Antibody Fv variants against a Pseudomonas DUF600 domain-containing protein

The target was a DUF600 domain-containing protein from Pseudomonas.

Target sequence: MTEDKIYQRLGQLLVDEAPESAMRVIVDVELSPEDDHCQLLFDYVDGKGERDWFSPSSGEVDRIVMNSLVALRKLHRAQNLTAGLPAWNACEIAMDIVGGKLEIDFRYDETLYLQTD

Starting Fv, numbered sequentially along each chain: VH: QVQLVQSGAEVKKPGASVKVSCKASGYTSTSYYINWVRQAPRQGLEWMGMIKFSSGYPRYAQKFKDRVTMTRDTSTSTVYMELSSLRSEDTAVYYCARLNLAPWIPGGKDYWGQGTLVTVSS VL: DIVMTQTPLSLSVTPGQPASISCRSSESVVAFPGVQYLYWYLHKPGQPPQLLIYLASNRASGVPDRFSGSGSGTDFTLKISRVEAEDVGVYYCMQSLKLPYTFGGGTKVEIK

Predicted starting complex, target first:
Amino acid sequence: MTEDKIYQRLGQLLVDEAPESAMRVIVDVELSPEDDHCQLLFDYVDGKGERDWFSPSSGEVDRIVMNSLVALRKLHRAQNLTAGLPAWNACEIAMDIVGGKLEIDFRYDETLYLQTD
Amino acid sequence: QVQLVQSGAEVKKPGASVKVSCKASGYTSTSYYINWVRQAPRQGLEWMGMIKFSSGYPRYAQKFKDRVTMTRDTSTSTVYMELSSLRSEDTAVYYCARLNLAPWIPGGKDYWGQGTLVTVSS
Amino acid sequence: DIVMTQTPLSLSVTPGQPASISCRSSESVVAFPGVQYLYWYLHKPGQPPQLLIYLASNRASGVPDRFSGSGSGTDFTLKISRVEAEDVGVYYCMQSLKLPYTFGGGTKVEIK
Repeated sequence: MTEDKIYQRLGQLLVDEAPESAMRVIVDVELSPEDDHCQLLFDYVDGKGERDWFSPSSGEVDRIVMNSLVALRKLHRAQNLTAGLPAWNACEIAMDIVGGKLEIDFRYDETLYLQTD
Repeated sequence: QVQLVQSGAEVKKPGASVKVSCKASGYTSTSYYINWVRQAPRQGLEWMGMIKFSSGYPRYAQKFKDRVTMTRDTSTSTVYMELSSLRSEDTAVYYCARLNLAPWIPGGKDYWGQGTLVTVSS
Repeated sequence: DIVMTQTPLSLSVTPGQPASISCRSSESVVAFPGVQYLYWYLHKPGQPPQLLIYLASNRASGVPDRFSGSGSGTDFTLKISRVEAEDVGVYYCMQSLKLPYTFGGGTKVEIK
């Protein structure tokens, strides 16, 4: 699946899951080093600019988001040598419901995989 | 080692506000959350909400949404929980905590503040 | 909200005897790929809550091996194989699958 098709699938999923009043959906993501677990937090922003959280309709939503992000991370590894480390381990997905635009801000936080010392 | 140190006990009148601080010391990740949990006398533990330290975005339990504000100060590594329009049932010990909810971190280690007693009485 | 129901509400145990605490959730706390977002805490007088068990069955760092967690889906158990005097306190289960995070009502464990 191409990167564009992954973005399209994520965007449509978030439109489908968004609360009725949502103008924007935000997903805060932490992805495991082995591509086998993720933590997902879903928020929305309403027409008054107020932010609140919501839960997706089923665990299938979580599965699709995780599988899409794993596919993106595999593509990103193929584009870049990372010495066995993931290309990134966290991201923020932002879906503009009205404008139909999805953006993902990827980052790598070394401490995310470690209990702090 | 991460350590969470909270501000001291407070006595408030009904209708006032209280602002409890929680200062993190030691090495901290940019993606951690600080949760707020309270326990009223003879009651169980109650989650109030959390704030992501890196972004400052809070998430509130619906029960508290209209009265609670959570903020952070990156320069001092401190988070704040402010509860307004206090009532006698808000008398409780308030804890901040960094919960380890991720399955990939070995050892399963939480960090909890010492607790802050807030007493609301006329 | 996911409601967490603990039984019993209190438990009086002779030292050295086993104890068992049940926690039931109003909906499954399992997420893909099978992770169980269920935690056990001990709240001792004058201390903050202490994590005992994470992800249903894993002992937290420094927790004695007499503590064990089991269960799946909606039905979970904390067992103490031989209760000791320092085990006195209130035990809570908690779920972190869905916001708001919710605790059980607590089980008070006492020595008789």

All structures described here were computed, and every gain, loss or lack of change is likewise an estimate rather than a measurement.

The first variant combined H:Tyr33Thr, H:Asn100Leu, H:Ile105Met and L:Phe32Trp (H: and L: mark the heavy and light chains; target residues have no prefix). H:Tyr33 had hydrogen-bonded to Asp28 and rested on Leu41, H:Asn100 and H:Ile105 had met Gln115, and L:Phe32 had lain against Arg63 and Met66. Predicted affinity fell, and the starting design was retained. The variant could not be placed reliably on the target. Losing hydrogen bonds may have mattered, but no single mutation could be blamed.

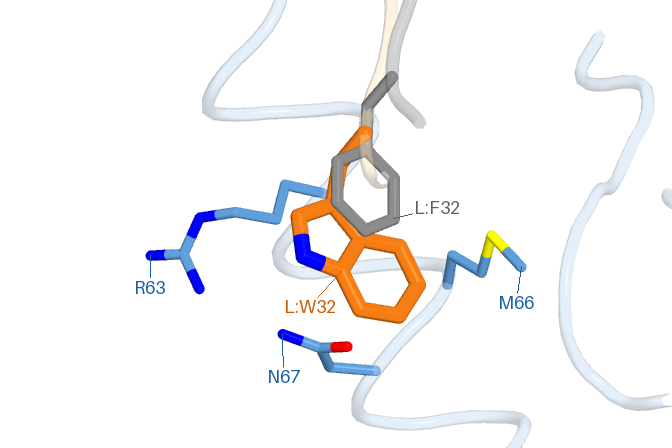
L:Phe32Trp, with the old side chain in gray, the new one in orange, and target residues Arg63, Met66 and Asn67 in blue. These views use one predicted model apiece and draw its polar contacts as dashes; the discussion ignores those that don't recur across predictions.

H:Arg98Lys altered a residue at the base of CDR-H3 that only grazed Thr116. It was predicted to be strongly deleterious and was dropped. No dependable binding geometry emerged, although the positive charge was preserved. So faint a contact does not explain the loss; the arginine may have helped support the loop.

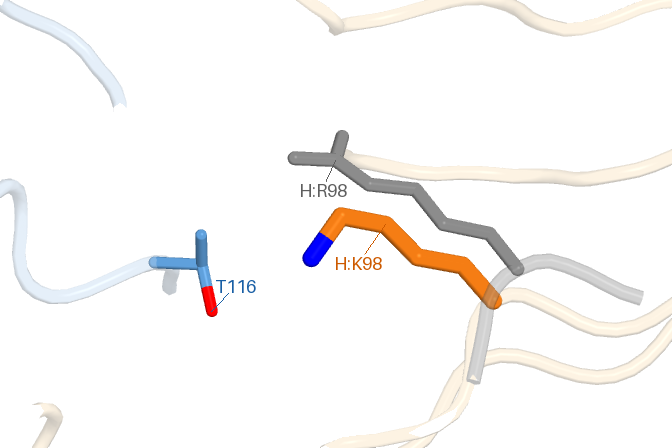
H:Arg98Lys beside target residue Thr116.

H:Arg59Glu reversed a charge in CDR-H2. The arginine had lain against Leu41 and Trp53 and formed a salt bridge with Asp43, while sitting near the similarly charged Arg51. Predicted affinity decreased, so the arginine stayed. The modelled complex was uncertain, but repulsion from Asp43 probably outweighed any attraction to Arg51.

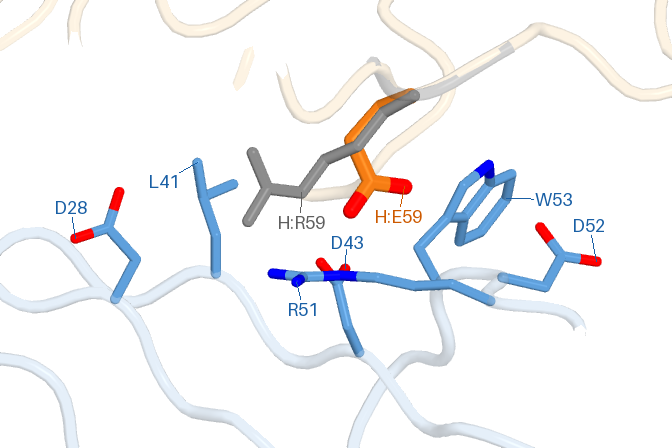
H:Arg59Glu superimposed on the earlier design's pose, with target residues including Leu41, Asp43, Arg51 and Trp53.

H:Pro106Lys replaced a CDR-H3 proline in marginal contact with Gln115. Predicted affinity rose, making this the best design so far. The lysine hardly reached Gln115 either, so direct contacts do not account for the gain. A freer backbone or added positive charge near an acidic target might have contributed.

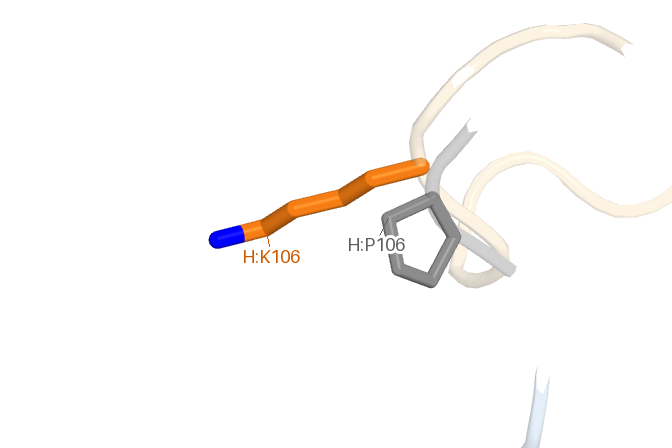
H:Pro106Lys, with no target residue near enough to be drawn.

On that background came H:Ile105Tyr, H:Tyr111Arg and L:Tyr37Gln. H:Ile105 had packed against Gln115, while H:Tyr111 only brushed Thr116 and Asp117, and L:Tyr37 scarcely reached Cys38. The set was predicted to be beneficial and was carried forward. H:Tyr105 hydrogen-bonded to the Leu112 backbone and lay along Tyr113, Leu114 and Gln115, and H:Arg111 formed a salt bridge with Asp117. L:Gln37 lightly touched His37, and a hydrogen bond from H:Tyr57 to Arg51 was lost. A better hold on the target's acidic C-terminal tail plausibly lay behind the shared gain.

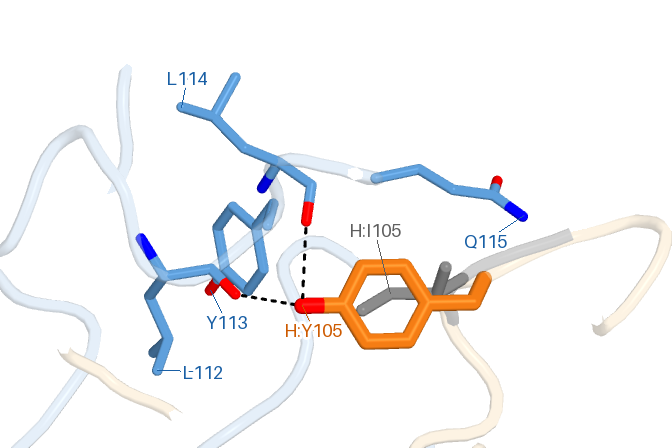
H:Ile105Tyr with target residues Leu112, Tyr113, Leu114 and Gln115.

H:Arg59Phe put an aromatic ring in place of the arginine that paired with Asp43 and covered Leu41 and Trp53. Predicted affinity fell sharply, and the mutation was discarded. The variant had no trustworthy placement on the target. A ring could in principle suit the two hydrophobic neighbours, but it cannot form a salt bridge, which suggests that packing alone was insufficient here.

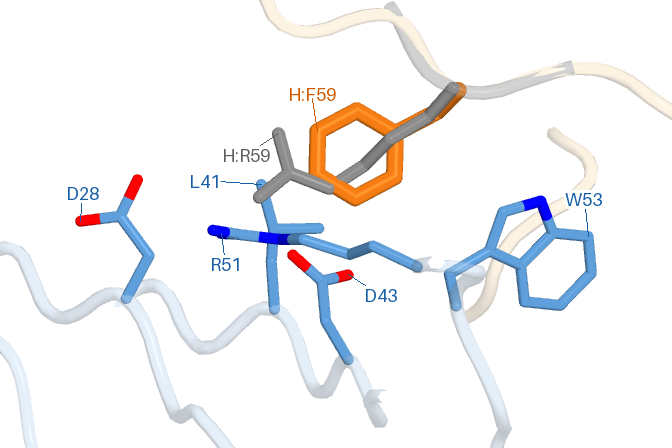
H:Arg59Phe laid onto the earlier design's pose, among target residues Asp28, Leu41, Asp43, Arg51 and Trp53.

Also in CDR-H2, H:Met50Phe changed a side chain that rested on Leu41. The mutation was predicted to be deleterious and was not kept. Phenylalanine still met Leu41, but H:Tyr57 lost its packing against Asp43. The rigid ring may have disturbed neighbours that the flexible methionine accommodated.

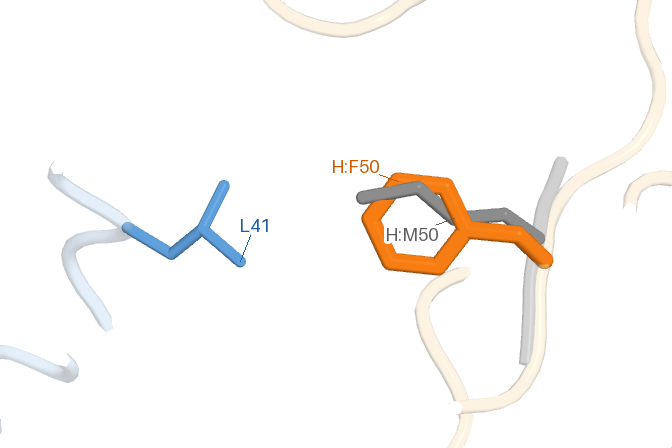
H:Met50Phe next to target residue Leu41.

H:Ala102Arg lengthened a CDR-H3 residue that had only a glancing contact with Gln39. Predicted affinity increased, and the variant became the best design so far. The arginine formed a salt bridge with Glu30 and packed against Leu112. In addition, H:Arg98 paired with Asp117 and H:Trp104 gained contact with Leu112. The likely benefit was a positive side chain long enough to reach a carboxylate.

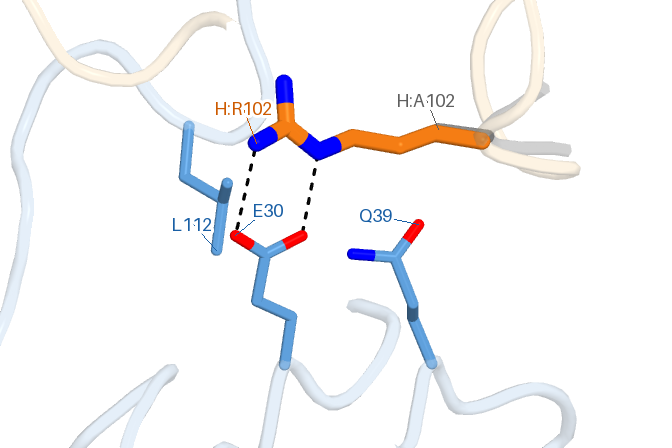
H:Ala102Arg with target residues Glu30, Gln39 and Leu112.

The next variant carried H:Arg59Phe, H:Arg102Glu, H:Pro103Gln and L:Pro100Glu. The two arginines had paired with Asp43 and Glu30 respectively, H:Pro103 had rested on His37, and L:Pro100 on Trp53. A large decrease in predicted affinity ruled the set out, and its contacts could not be modelled with confidence. H:Arg59Phe had already been costly alone, and a glutamate facing Glu30 probably added repulsion.

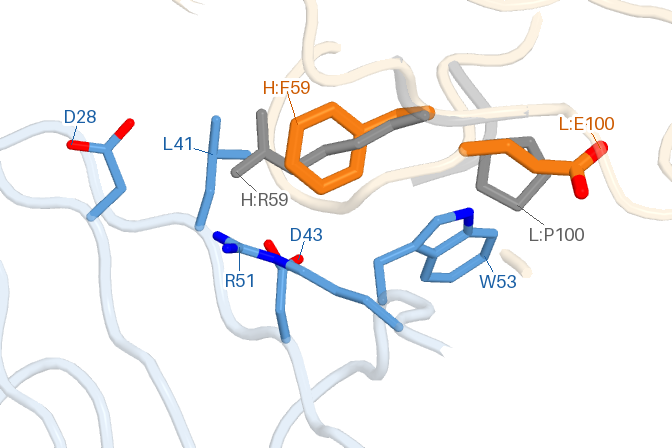
H:Arg59Phe and L:Pro100Glu overlaid on the earlier design's pose, with target residues including Leu41, Asp43 and Trp53.

H:Gly107Asn added a side chain at a CDR-H3 position with no consistent target contact. It was predicted to be neutral, and glycine was retained. The asparagine hydrogen-bonded to Gln115 and Asp117, and some contacts appeared elsewhere, but H:Arg98 lost its salt bridge, and H:Arg102 and H:Trp104 each lost an interaction with Leu112. The gains and losses may have cancelled.

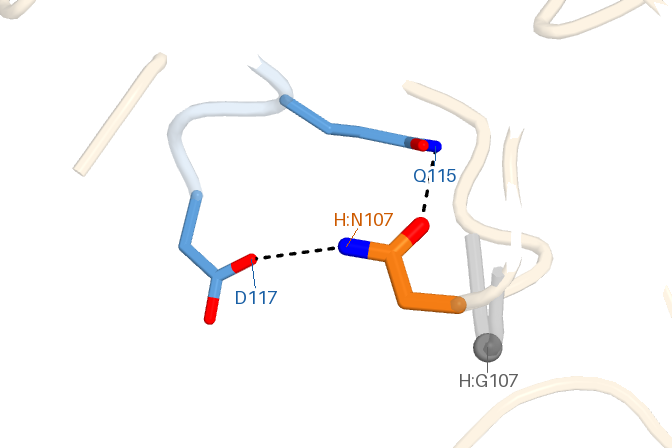
H:Gly107Asn beside target residues Gln115 and Asp117.

H:Arg102Gly removed the side chain that engaged Glu30 and Leu112. Predicted affinity fell, so arginine remained. Glycine only skimmed Glu30 and His37. Although H:Pro103 settled against Glu30, Leu31 and Ser32, the salt bridges from H:Lys52 to Glu30 and from H:Arg98 to Asp117 disappeared. With both alanine and glycine ranking below arginine, this position appeared to need reach and positive charge.

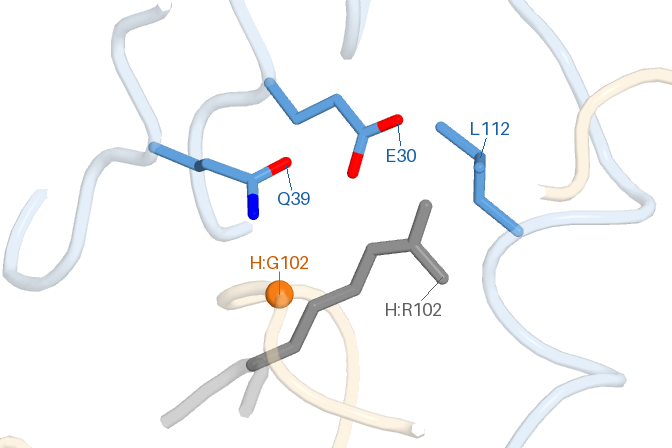
H:Arg102Gly with target residues Glu30, Gln39 and Leu112.

H:Asn100Ser, H:Pro103Asn, H:Tyr105Asp and L:Phe32His were then made together. H:Asn100 had been just within reach of Gln115, H:Pro103 had rested on His37, H:Tyr105 had engaged the Leu112 backbone and Gln115, and L:Phe32 had covered Arg63, Met66 and Asn67 on a target helix. Predicted affinity rose, and all four were carried forward.

H:Asn103 kept the packing against His37 and added a hydrogen bond to Asp36 and a backbone hydrogen bond with His37. L:His32 stayed on the helix and hydrogen-bonded to Asn67. H:Ser100 made no lasting contact, H:Asp105 merely brushed Gln115, and H:Lys52 no longer paired with Glu30. The new hydrogen bonds may have outweighed these losses, though the individual contributions were not separated.

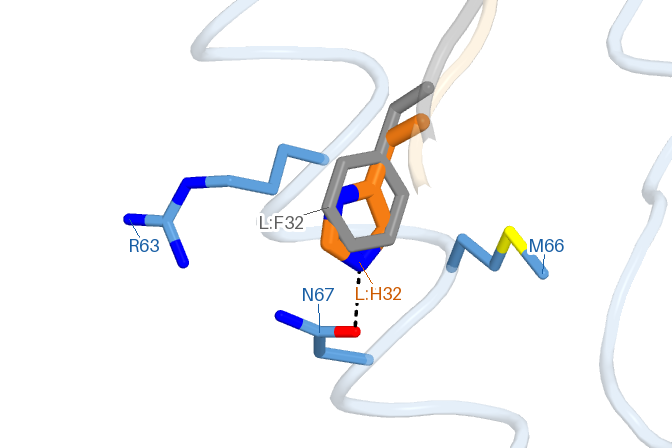
L:Phe32His facing target residues Arg63, Met66 and Asn67.

L:His32Trp enlarged the CDR-L1 ring that lay against Arg63 and hydrogen-bonded to Asn67. Predicted affinity was essentially unchanged, and histidine stayed. Tryptophan preserved both interactions, suggesting that either ring could supply a suitable polar group. Its presence in the first variant was therefore not necessarily the cause of that loss.

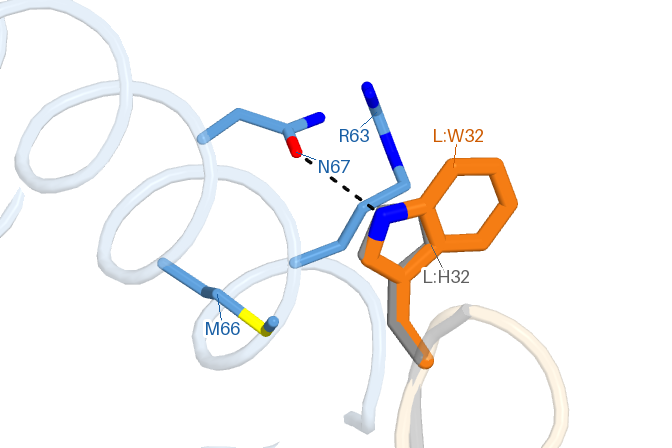
L:His32Trp facing target residues Arg63, Met66 and Asn67.

Another variant joined two reversions, H:Arg111Tyr and L:His32Phe, with L:Gln37Lys. H:Arg111 had paired with Asp117, L:His32 had hydrogen-bonded to Asn67, and L:Gln37 by now hydrogen-bonded to His37. The combination was predicted to be deleterious and was set aside. H:Tyr111 only packed against Asp117, L:Phe32 against Arg63 and Met66, and L:Lys37 found no stable partner. H:Asn103 also lost its hydrogen bonds. Some contacts returned elsewhere, but they apparently did not make up for the missing polar interactions.

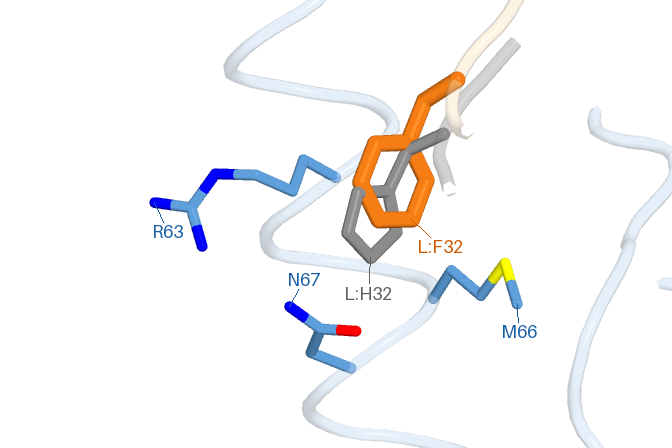
L:His32Phe facing target residues Arg63, Met66 and Asn67.

H:Arg111Asn, L:Pro33Asn and L:Leu99Val changed the partner of Asp117, a CDR-L1 proline lying on Asp36 and Met66, and a CDR-L3 leucine spanning Leu41 and Trp53. Predicted affinity decreased greatly, and none was kept. H:Asn111 only grazed Thr116, while L:Asn33 hydrogen-bonded to the Asp36 backbone but left Met66. L:Val99 kept Trp53 and made a backbone hydrogen bond with Ser55, yet no longer reached Leu41. The new bonds were probably a poor exchange for a salt bridge and hydrophobic packing.

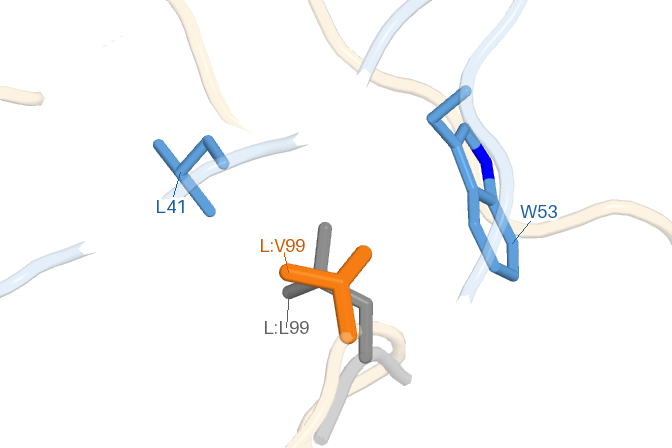
L:Leu99Val with target residues Leu41 and Trp53.

H:Tyr27Leu, H:Lys52Phe, L:Val35Ala and L:Lys98Ile were tried as a set. H:Tyr27 had rested on Thr116, H:Lys52 had formed a salt bridge with Asp28 close to Arg107, L:Val35 had packed against His37, and L:Lys98 had hardly met Pro56. The variant was predicted to be strongly deleterious and was dropped. H:Leu27 and H:Phe52 made no persistent contacts, and H:Tyr33 lost its hydrogen bond to Asp28. Meanwhile L:Ala35 added a backbone hydrogen bond with Asp36, and L:Ile98 packed along Ser55, Pro56 and Ser58. Leaving Asp28 without these two heavy-chain partners may have cost more than the light chain gained.

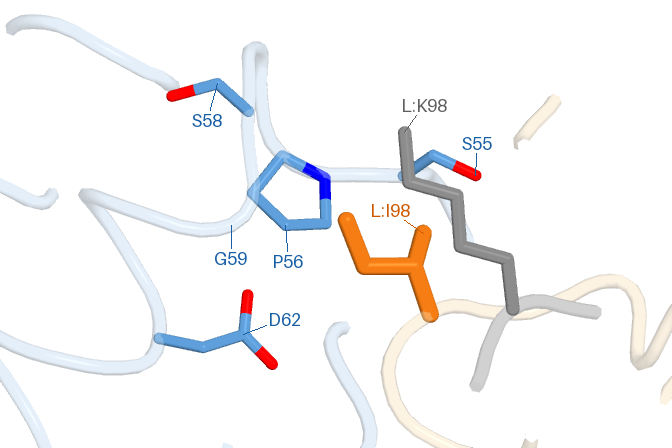
L:Lys98Ile with target residues including Ser55, Pro56 and Ser58.

H:Arg59Met was combined with H:Leu101Tyr and L:Val35His. H:Arg59 had engaged Asp43, Leu41 and Trp53, while His37 had been touched lightly by H:Leu101 and more fully by L:Val35. Predicted affinity fell steeply, leaving the best design so far unchanged. The Fv was modelled in a different orientation, with H:Met59 lacking a steady partner, H:Tyr101 against Ser55 and Pro56, and L:His35 just reaching Cys38. Loss of the arginine was a plausible cause, in line with the other replacements there, although this variant did not isolate it.

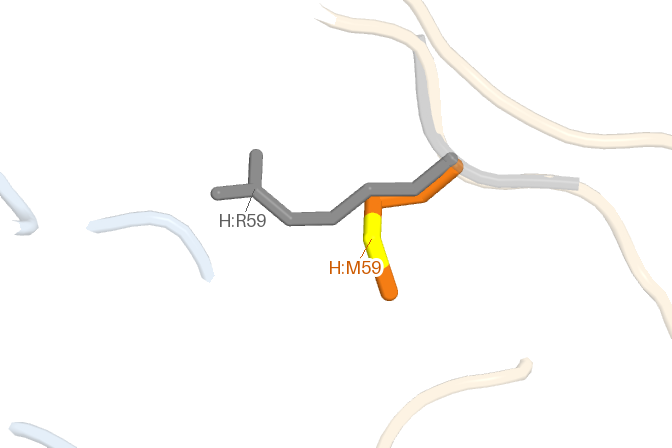
H:Arg59Met with the earlier binder laid onto the new pose and no target residue near enough to be drawn.

The best design overall differed from the start by H:Asn100Ser, H:Ala102Arg, H:Pro103Asn, H:Ile105Asp, H:Pro106Lys, H:Tyr111Arg, L:Phe32His and L:Tyr37Gln. Its predicted affinity was far higher, and its interface was modelled with confidence.

Final sequence: VH: QVQLVQSGAEVKKPGASVKVSCKASGYTSTSYYINWVRQAPRQGLEWMGMIKFSSGYPRYAQKFKDRVTMTRDTSTSTVYMELSSLRSEDTAVYYCARLSLRNWDKGGKDRWGQGTLVTVSS VL: DIVMTQTPLSLSVTPGQPASISCRSSESVVAHPGVQQLYWYLHKPGQPPQLLIYLASNRASGVPDRFSGSGSGTDFTLKISRVEAEDVGVYYCMQSLKLPYTFGGGTKVEIK

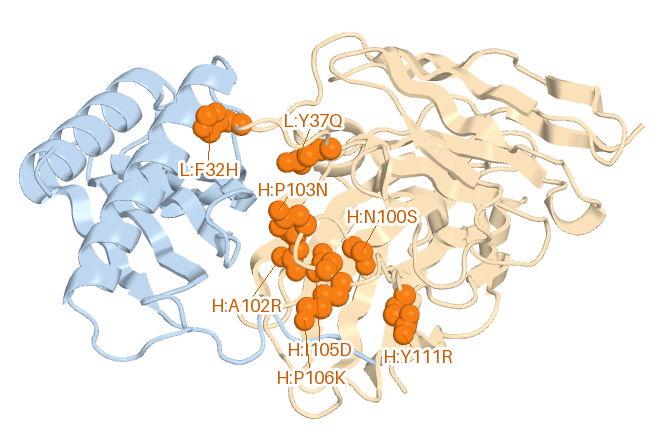
The final complex, with the target in pale blue, the binder in pale orange, and side chains that differ from the start as orange spheres.

Overall, the predictions favored long, positive side chains facing the target's carboxylates. The clearest cases were H:Arg59 at Asp43 and H:Arg102 at Glu30, both tested by single mutations. H:Lys52 at Asp28 and H:Arg111 at Asp117 fitted the pattern, but were changed only in combinations. Arginine was also preferred to lysine at H:98, and lysine to proline at H:106, for reasons the contacts left unclear.

On the strands bearing Leu41 and Trp53, the favored design used the flexible H:Met50 and the aliphatic L:Leu99, while H:Trp104, never varied, linked the stretch from Glu30 to Pro33 with Leu112 and Tyr113. Around Asp36, His37 and Asn67, the predictions leaned toward hydrogen-bonding groups: amides at H:103 and L:37, and histidine or tryptophan at L:32. They argued against replacing H:Arg59, shortening H:Arg102, putting phenylalanine at H:50, or gaining new contacts at the expense of the salt bridges to Asp28, Asp43 and Asp117.